Nanobody substitutions against a DUF2019 domain-containing protein

The target is a DUF2019 domain-containing protein from Bacillales.

Target sequence: MKNDELIEEYVSLIIEQGKAFEDANDKLNNKLDSRAEKIFEKISKSNQLKKMIMYLNHENDYVKFAVASKVYSFEPELSKEALKKVADGDSLLKMVVEITLNEINN

Starting nanobody, numbered sequentially rather than by an antibody scheme: EVQLVESGGGLVQPGGSLRLSCAASGYITSSDPMGWYRQAPGKGREFVAAIITPDSISYADSVKGRFTISRDNSKNTVYLQMNSLRAEDTAVYYCAAVIRVGKIRLYWGQGTQVTVSS

Computed backbone of the complex, before any changes:
């Protein structure tokens, strides 16, 4: 329960960051990115990285993208699958994810 | 420090055509993806079309066959040819570019209004 609070805080920041990204609010986006990275460091230091794998299936595309980026080194196939789902949608991340997938597959 | 300037919007009758242009300036190269999103009144922005690489072009299902995206790399300009326009295409059209310097950033233009009405 307490350990899951860090991951839930991270996910909440990523959702907010996605809204800032959609609004082209670069200052807020950078601020939220910095806060999310600080929480991620705590997740990493507390050995909770594997718990993030389930968030590859999250409904929010920004969460899928952010988590895939963090767990790719040890779960590359699940991360690719999550990225393909983002690319199949019409989210604002579509251009970004399609580039990422093209680079991975080549 | 990337600036995107759209042009070519306007009022057109159903079935008509418009060609949008987006000129990019600043730290952008011909390998940086560019594309178009649109926002109808009261709705969020939605993807329209993008050139990801010279060999990878993507369209929203709602515009396939009617819209064509193209790019003039010598001018850092992307175009959206819109044919067979319908009332539901009415929106502010935004040019977008993805820049990968450090973090991935999505840059927006100011938008250009397209209105399809009798």
């Amino acid at each position: 329960m307490k350990n899951d609070e860090l991951i839930e805080e991270y996910v909440s920041l990523i959702i907010e960051q996605g809204k800032a990204f959609e609004d082209a609010n670069d200052k807020l986006n950078n601020k939220l990115d910095s806060r999310a990275e600080k929480i991620f460091e705590k997740i990493s230091k507390s050995n909770q990285l594997k718990k993030m794998i389930m968030y590859l299936n999250h409904e929010n595309d920004y969460v899928k993208f952010a988590v895939a980026s963090k767990v790719y080194s040890f779960e590359p196939e699940l991360s690719k699958e999550a990225l393909k789902k983002v690319a199949d949608g019409d989210s604002l991340l579509k251009m970004v994810v399609e580039i990422t997938l093209n680079e991975i597959n080549n | 420090e990337v600036q995107l300037v759209e042009s070519g919007g306007g009022l057109v009758q159903p079935g008509g055509s418009l060609r949008l242009s987006c000129a990019a300036s600043g730290y952008i190269t011909s390998s940086d993806p560019m594309g178009w999103y649109r926002q109808a009144p009261g709705k969020g922005r939605e993807f329209v079309a993008a050139i990801i690489t010279p060999d990878s072009i993507s369209y929203a299902d709602s515009v396939k066959g009617r819209f064509t995206i193209s790019r003039d790399n010598s001018k850092n300009t992307v175009y959206l040819q819109m044919n067979s326009l319908r009332a539901e295409d009415t929106a502010v059209y935004y040019c977008a570019a993805v820049i990968r310097v450090g973090k991935i950033r999505l840059y927006w233009g100011q938008g250009t209004q397209v209105t399809v009405s009798s």

All structures and effects here are computed predictions, not laboratory measurements.

Step 1. R100Y+R105N, both in the binder's CDR3, ranks worse than the starting design and is dropped. R100 had rested against target I99 and formed a salt bridge with target E103, while R105 only grazed target N30. The variant cannot be placed reliably. Losing the charge pair may matter, but the two substitutions are not separated.

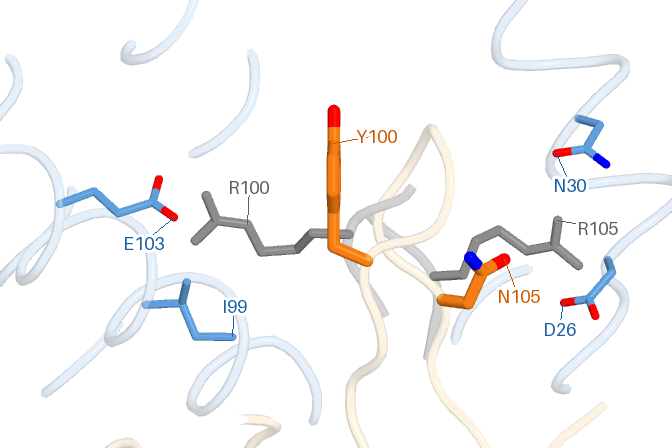
R100Y+R105N with target D26, N30, I99 and E103, showing old side chains in gray, new ones in orange and target residues in blue. Each close-up shows one of several predicted models, with close polar atoms joined by dashes; the discussion ignores those that don't recur across predictions.

Step 2. For G35L+T53F+R105Y, one substitution in each CDR, the predicted effect is negative. The original residues lightly touched target M95, N102 and N30, respectively. With no dependable pose for the variant, the contacts cannot show which replacement is at fault.

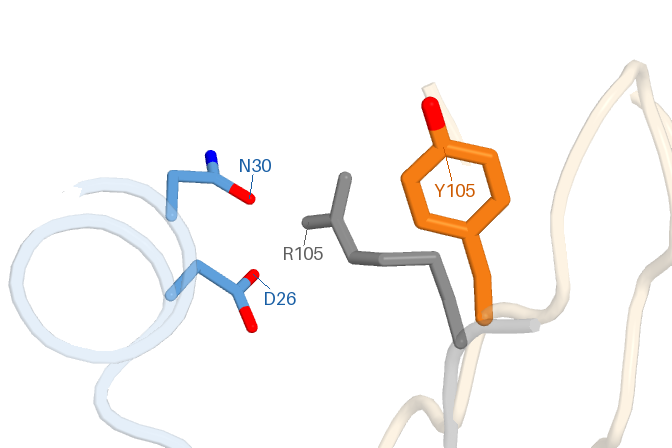
R105Y, laid onto the earlier design's pose, with target D26 and N30.

Step 3. L106T, in CDR3, is predicted to be deleterious, so the starting design remains the running best. The leucine lay against the ring of target F21. Threonine is shorter and more polar, and probably covers that hydrophobic surface poorly, although its own placement is uncertain.

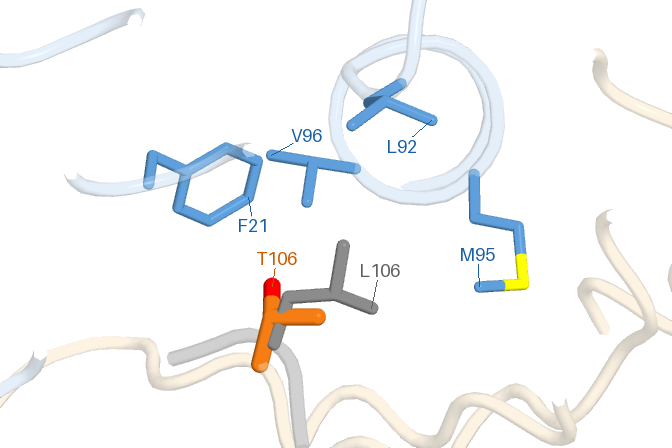
L106T, laid onto the earlier design's pose, with target F21, L92, M95 and V96.

Step 4. I104L, in CDR3, ranks better and becomes the running best. Leucine keeps the contact with target V96 and also reaches target I99. The two side chains are isomers, so shape is the likely explanation: moving the branch away from the backbone may suit this helical surface. Elsewhere, binder S58 gains a hydrogen bond to target E98, binder W108 leaves target A24, and binder E46 approaches the like-charged target D90.

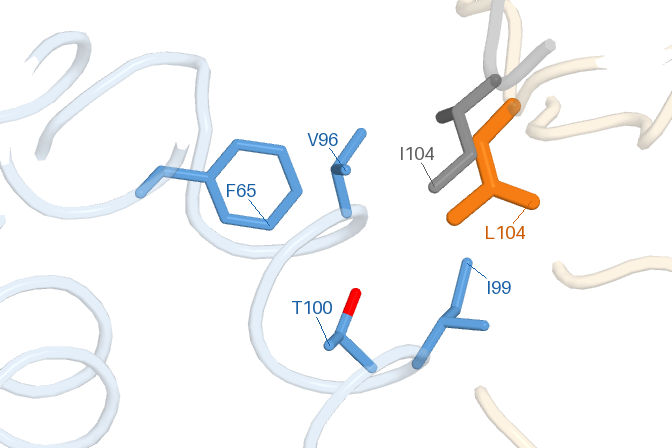
I104L with target F65, V96, I99 and T100.

Step 5. P33A+R105N, in CDR1 and CDR3, has a positive predicted effect, and both are carried forward. Alanine sits against target I99 as proline did. Asparagine gives up arginine's hydrogen bond to target N30 and makes only glancing contacts. Binder I52 moves from target M95 and E98 to N102, while binder A96 and V101 gain target M95 and I99, respectively. This repacking may explain the gain, but neither substitution can be credited alone.

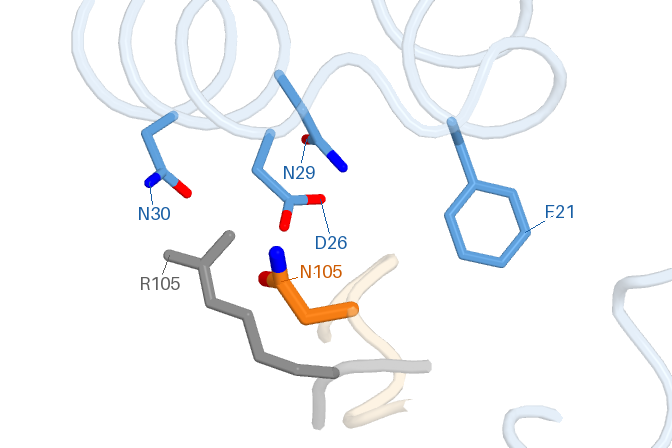
R105N with target F21, D26, N29 and N30.

Step 6. G102E+L106F, both in CDR3, ranks far worse than the running best. The backbone of G102 had hydrogen-bonded to target T100, whereas glutamate merely brushes target S69. Phenylalanine keeps target F21 and V96 but loses M95. The pose shifts, and binder Y37 also loses its packing and hydrogen bond with target M95, suggesting that the disruption spreads to the framework.

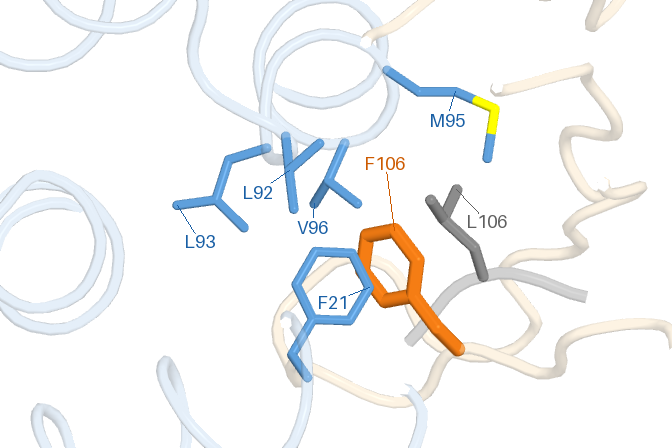
L106F with target F21, L92, L93, M95 and V96.

Step 7. G35F+G102T, in CDR1 and CDR3, is predicted to be strongly deleterious. The new ring meets target V96 and I99, but the backbone hydrogen bond from position 102 to target T100 disappears. As the binder shifts, its A33 separates from target I99 and its Y37 from target M95. The added hydrophobic contact apparently fails to repay what is displaced.

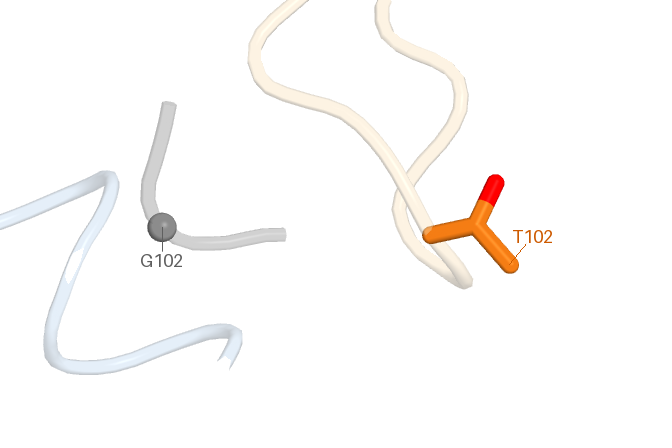
G102T, with the old binder laid onto the new pose and no target residue near enough to draw.

Step 8. S31I+N105R+L106F, spanning CDR1 and CDR3, has a large negative predicted effect. Positions 31 and 105 go from marginal contacts to no persistent ones, while F106 retains leucine's partners, target F21, M95 and V96. Binder F47 and A96 both lose target M95, which may outweigh a salt bridge gained between binder R100 and target E103.

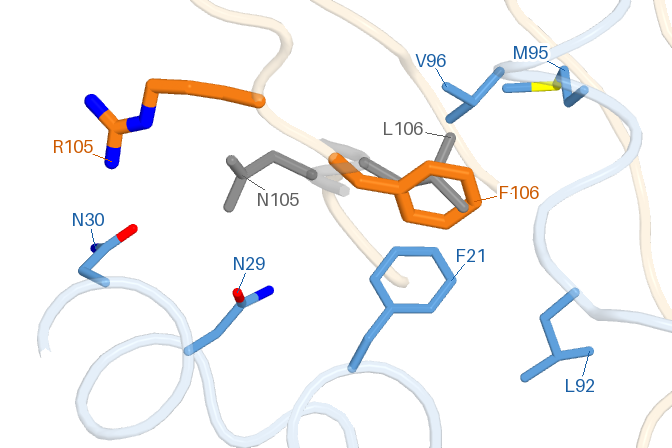
N105R+L106F with target F21, N29, N30, L92, M95 and V96.

Step 9. A33G+G35K, both in CDR1, ranks far worse. No reliable pose emerges, so the explanation is tentative. Glycine removes the side chain that met target I99, and lysine brings bulk and charge to a position beside the nonpolar target M95.

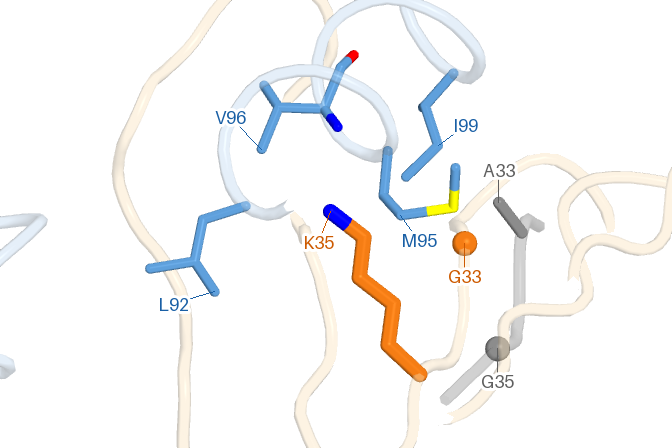
A33G+G35K with target L92, M95, V96 and I99.

Step 10. With G35M alone, the predicted effect is strongly negative. Glycine scarcely touched target M95; methionine contacts target V96, but with the binder in a different pose. Since even a flexible, nonpolar side chain fares badly, glycine's value probably lies in leaving room for the target helix.

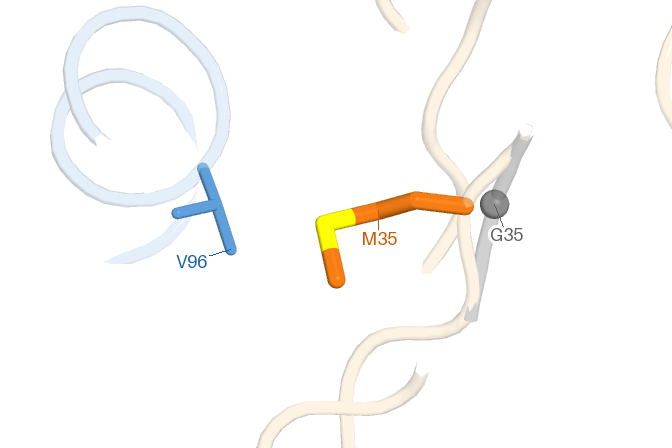
G35M with target V96, the old binder laid onto the new pose.

Step 11. G35L+V101I+N105L, in CDR1 and CDR3, ranks far worse. The binder again docks differently, with its L35 on target V96. Position 101 trades target I99, T100 and E103 for target Y72 and I104, and L105 only skims target D33. Crowding at position 35 would fit step 10, though the other substitutions may contribute.

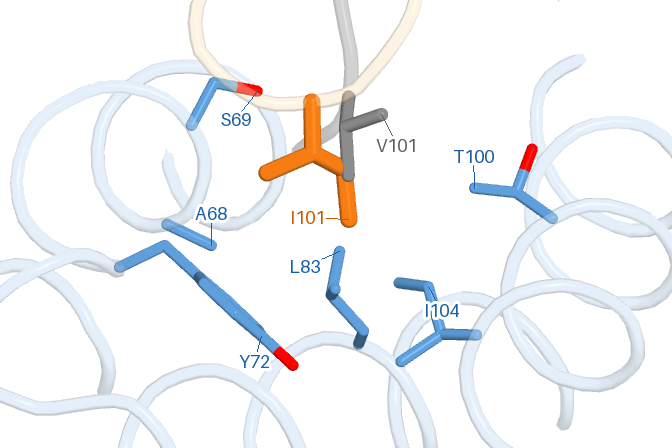
V101I with target A68, S69, Y72, L83, T100 and I104, the old binder laid onto the new pose.

Step 12. L106F by itself is predicted to be deleterious. The ring holds target F21 and V96 but loses M95, and the pose shifts. Binder V98 and V101 come away from target I99, and binder L104 from target F21. Hydrophobicity alone seems insufficient here, as a larger, flatter side chain may unsettle the surrounding loop.

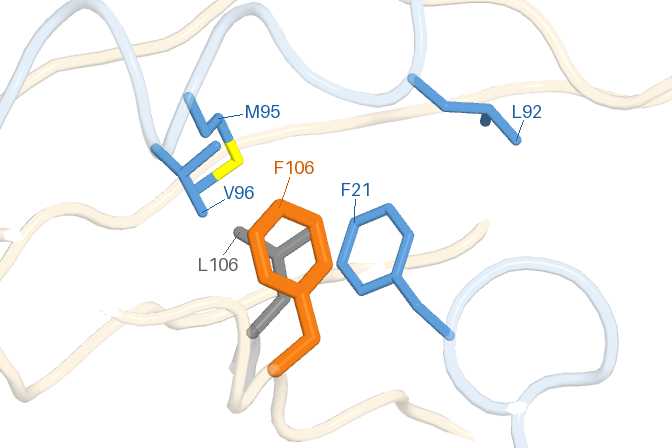
L106F with target F21, L92, M95 and V96.

Step 13. L106R ranks far worse, leaving the design from step 5 as the running best. Leucine nestled among target F21, M95 and V96, a patch that offers arginine no countercharge, and the variant has no trustworthy pose. Together with threonine and phenylalanine, this suggests a need for a medium-sized aliphatic side chain.

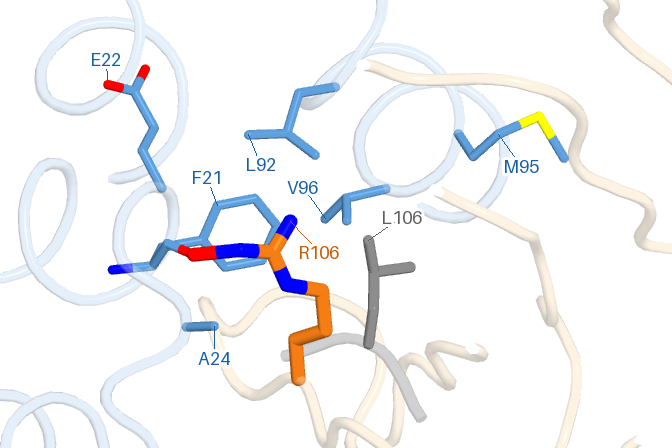
L106R with target F21, E22, A24, L92, M95 and V96.

Step 14. V98A, in CDR3, is predicted to be beneficial and is kept. Alanine still meets target M95 and V96 but no longer reaches I99, and binder L106 loses target M95. These losses do not explain the improvement, though a smaller side chain might relieve crowding.

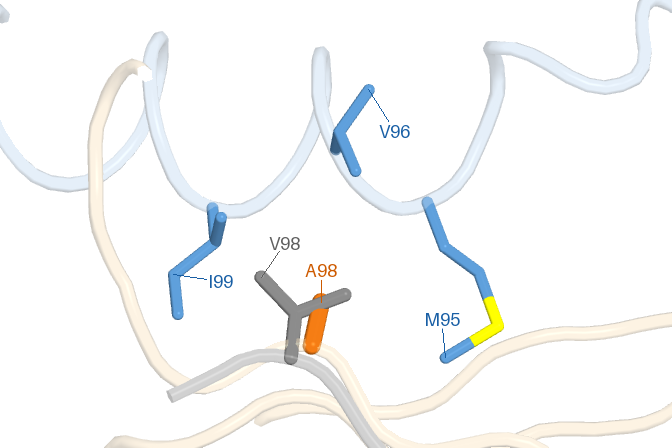
V98A with target M95, V96 and I99.

Step 15. S31D+D32R+S56Y, in CDR1 and CDR2, ranks better and becomes the running best. Positions 31 and 32 lose their faint contact with target I99. Where S56 had no consistent partner, tyrosine lays its broad side chain against target E98 and N102. Binder F47 gains a backbone hydrogen bond with target S91 and binder N105 settles against target F21, while binder A98 loses target M95 and V96. Tyrosine is a plausible contributor, but is not tested alone.

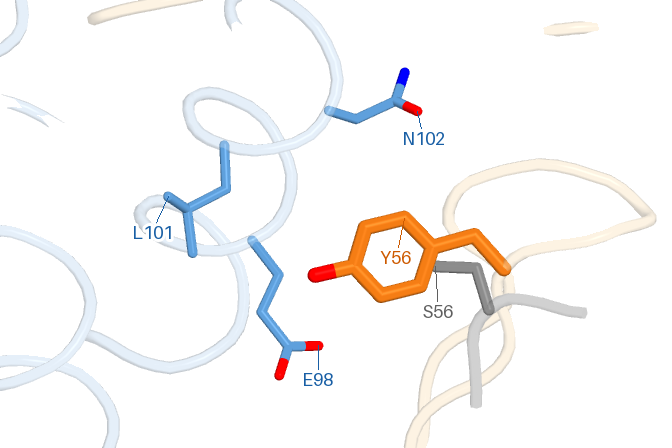
S56Y with target E98, L101 and N102.

Step 16. For I52F, in CDR2, the predicted effect is negative, and isoleucine stays. Phenylalanine keeps target E98 and I99 but exchanges N102 for M95. Binder Y56 also loses target N102, and binder R100 its salt bridge with target D33. Although other contacts appear, the larger ring may disturb a better-fitting arrangement.

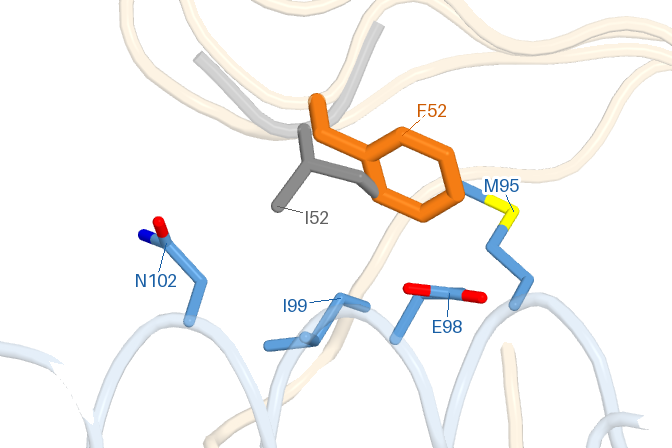
I52F with target M95, E98, I99 and N102.

The overall best is the design from step 15, carrying S31D+D32R+P33A+S56Y+V98A+I104L+R105N. It ranks far better than the start, and its interface is predicted with confidence.

Final sequence: EVQLVESGGGLVQPGGSLRLSCAASGYITSDRAMGWYRQAPGKGREFVAAIITPDYISYADSVKGRFTISRDNSKNTVYLQMNSLRAEDTAVYYCAAAIRVGKLNLYWGQGTQVTVSS

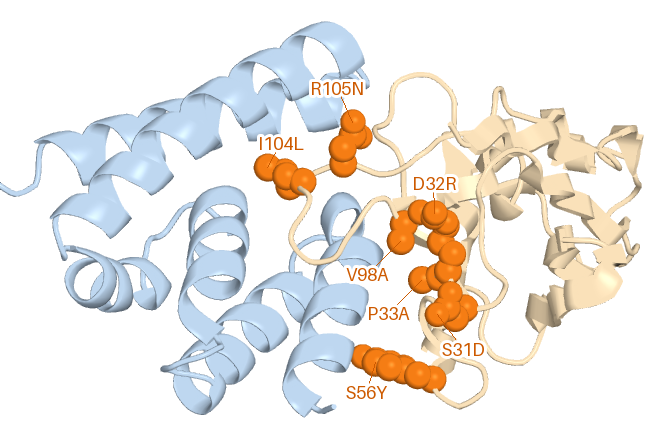
The whole final complex, with the target in pale blue, the binder in pale orange and side chains that differ from the start as orange spheres.

The predictions favor a binder that closely covers the target helix running from S91 to E103. Binder framework aromatics Y37 and F47 meet target M95, with Y37 also hydrogen-bonding to the backbone of target L92 and M95. The binder's small A33 and A50, aliphatic I52, V101 and L106, and aromatic Y56 line the same helix, while its S58 hydrogen-bonds to target E98.

Alongside that helix, the predictions favor leucine at binder position 104, which ends up against target Q17, F21, Y62 and F65. Binder N105 and W108 also cover target F21. Polar partners complete the interface: binder N105 hydrogen-bonds to target D26, and the binder's positive R100 and K103 pair with target D33.

They also favor glycine at binder position 35, alanine over valine at 98, and leucine at 106. The changes to avoid are bulk at 35, phenylalanine at 52 or 106, and polar or charged residues at 106. Keeping binder R100 and G102 looks prudent, although each is replaced only in combination. On this modelled surface, fit appears to matter more than added hydrophobic bulk.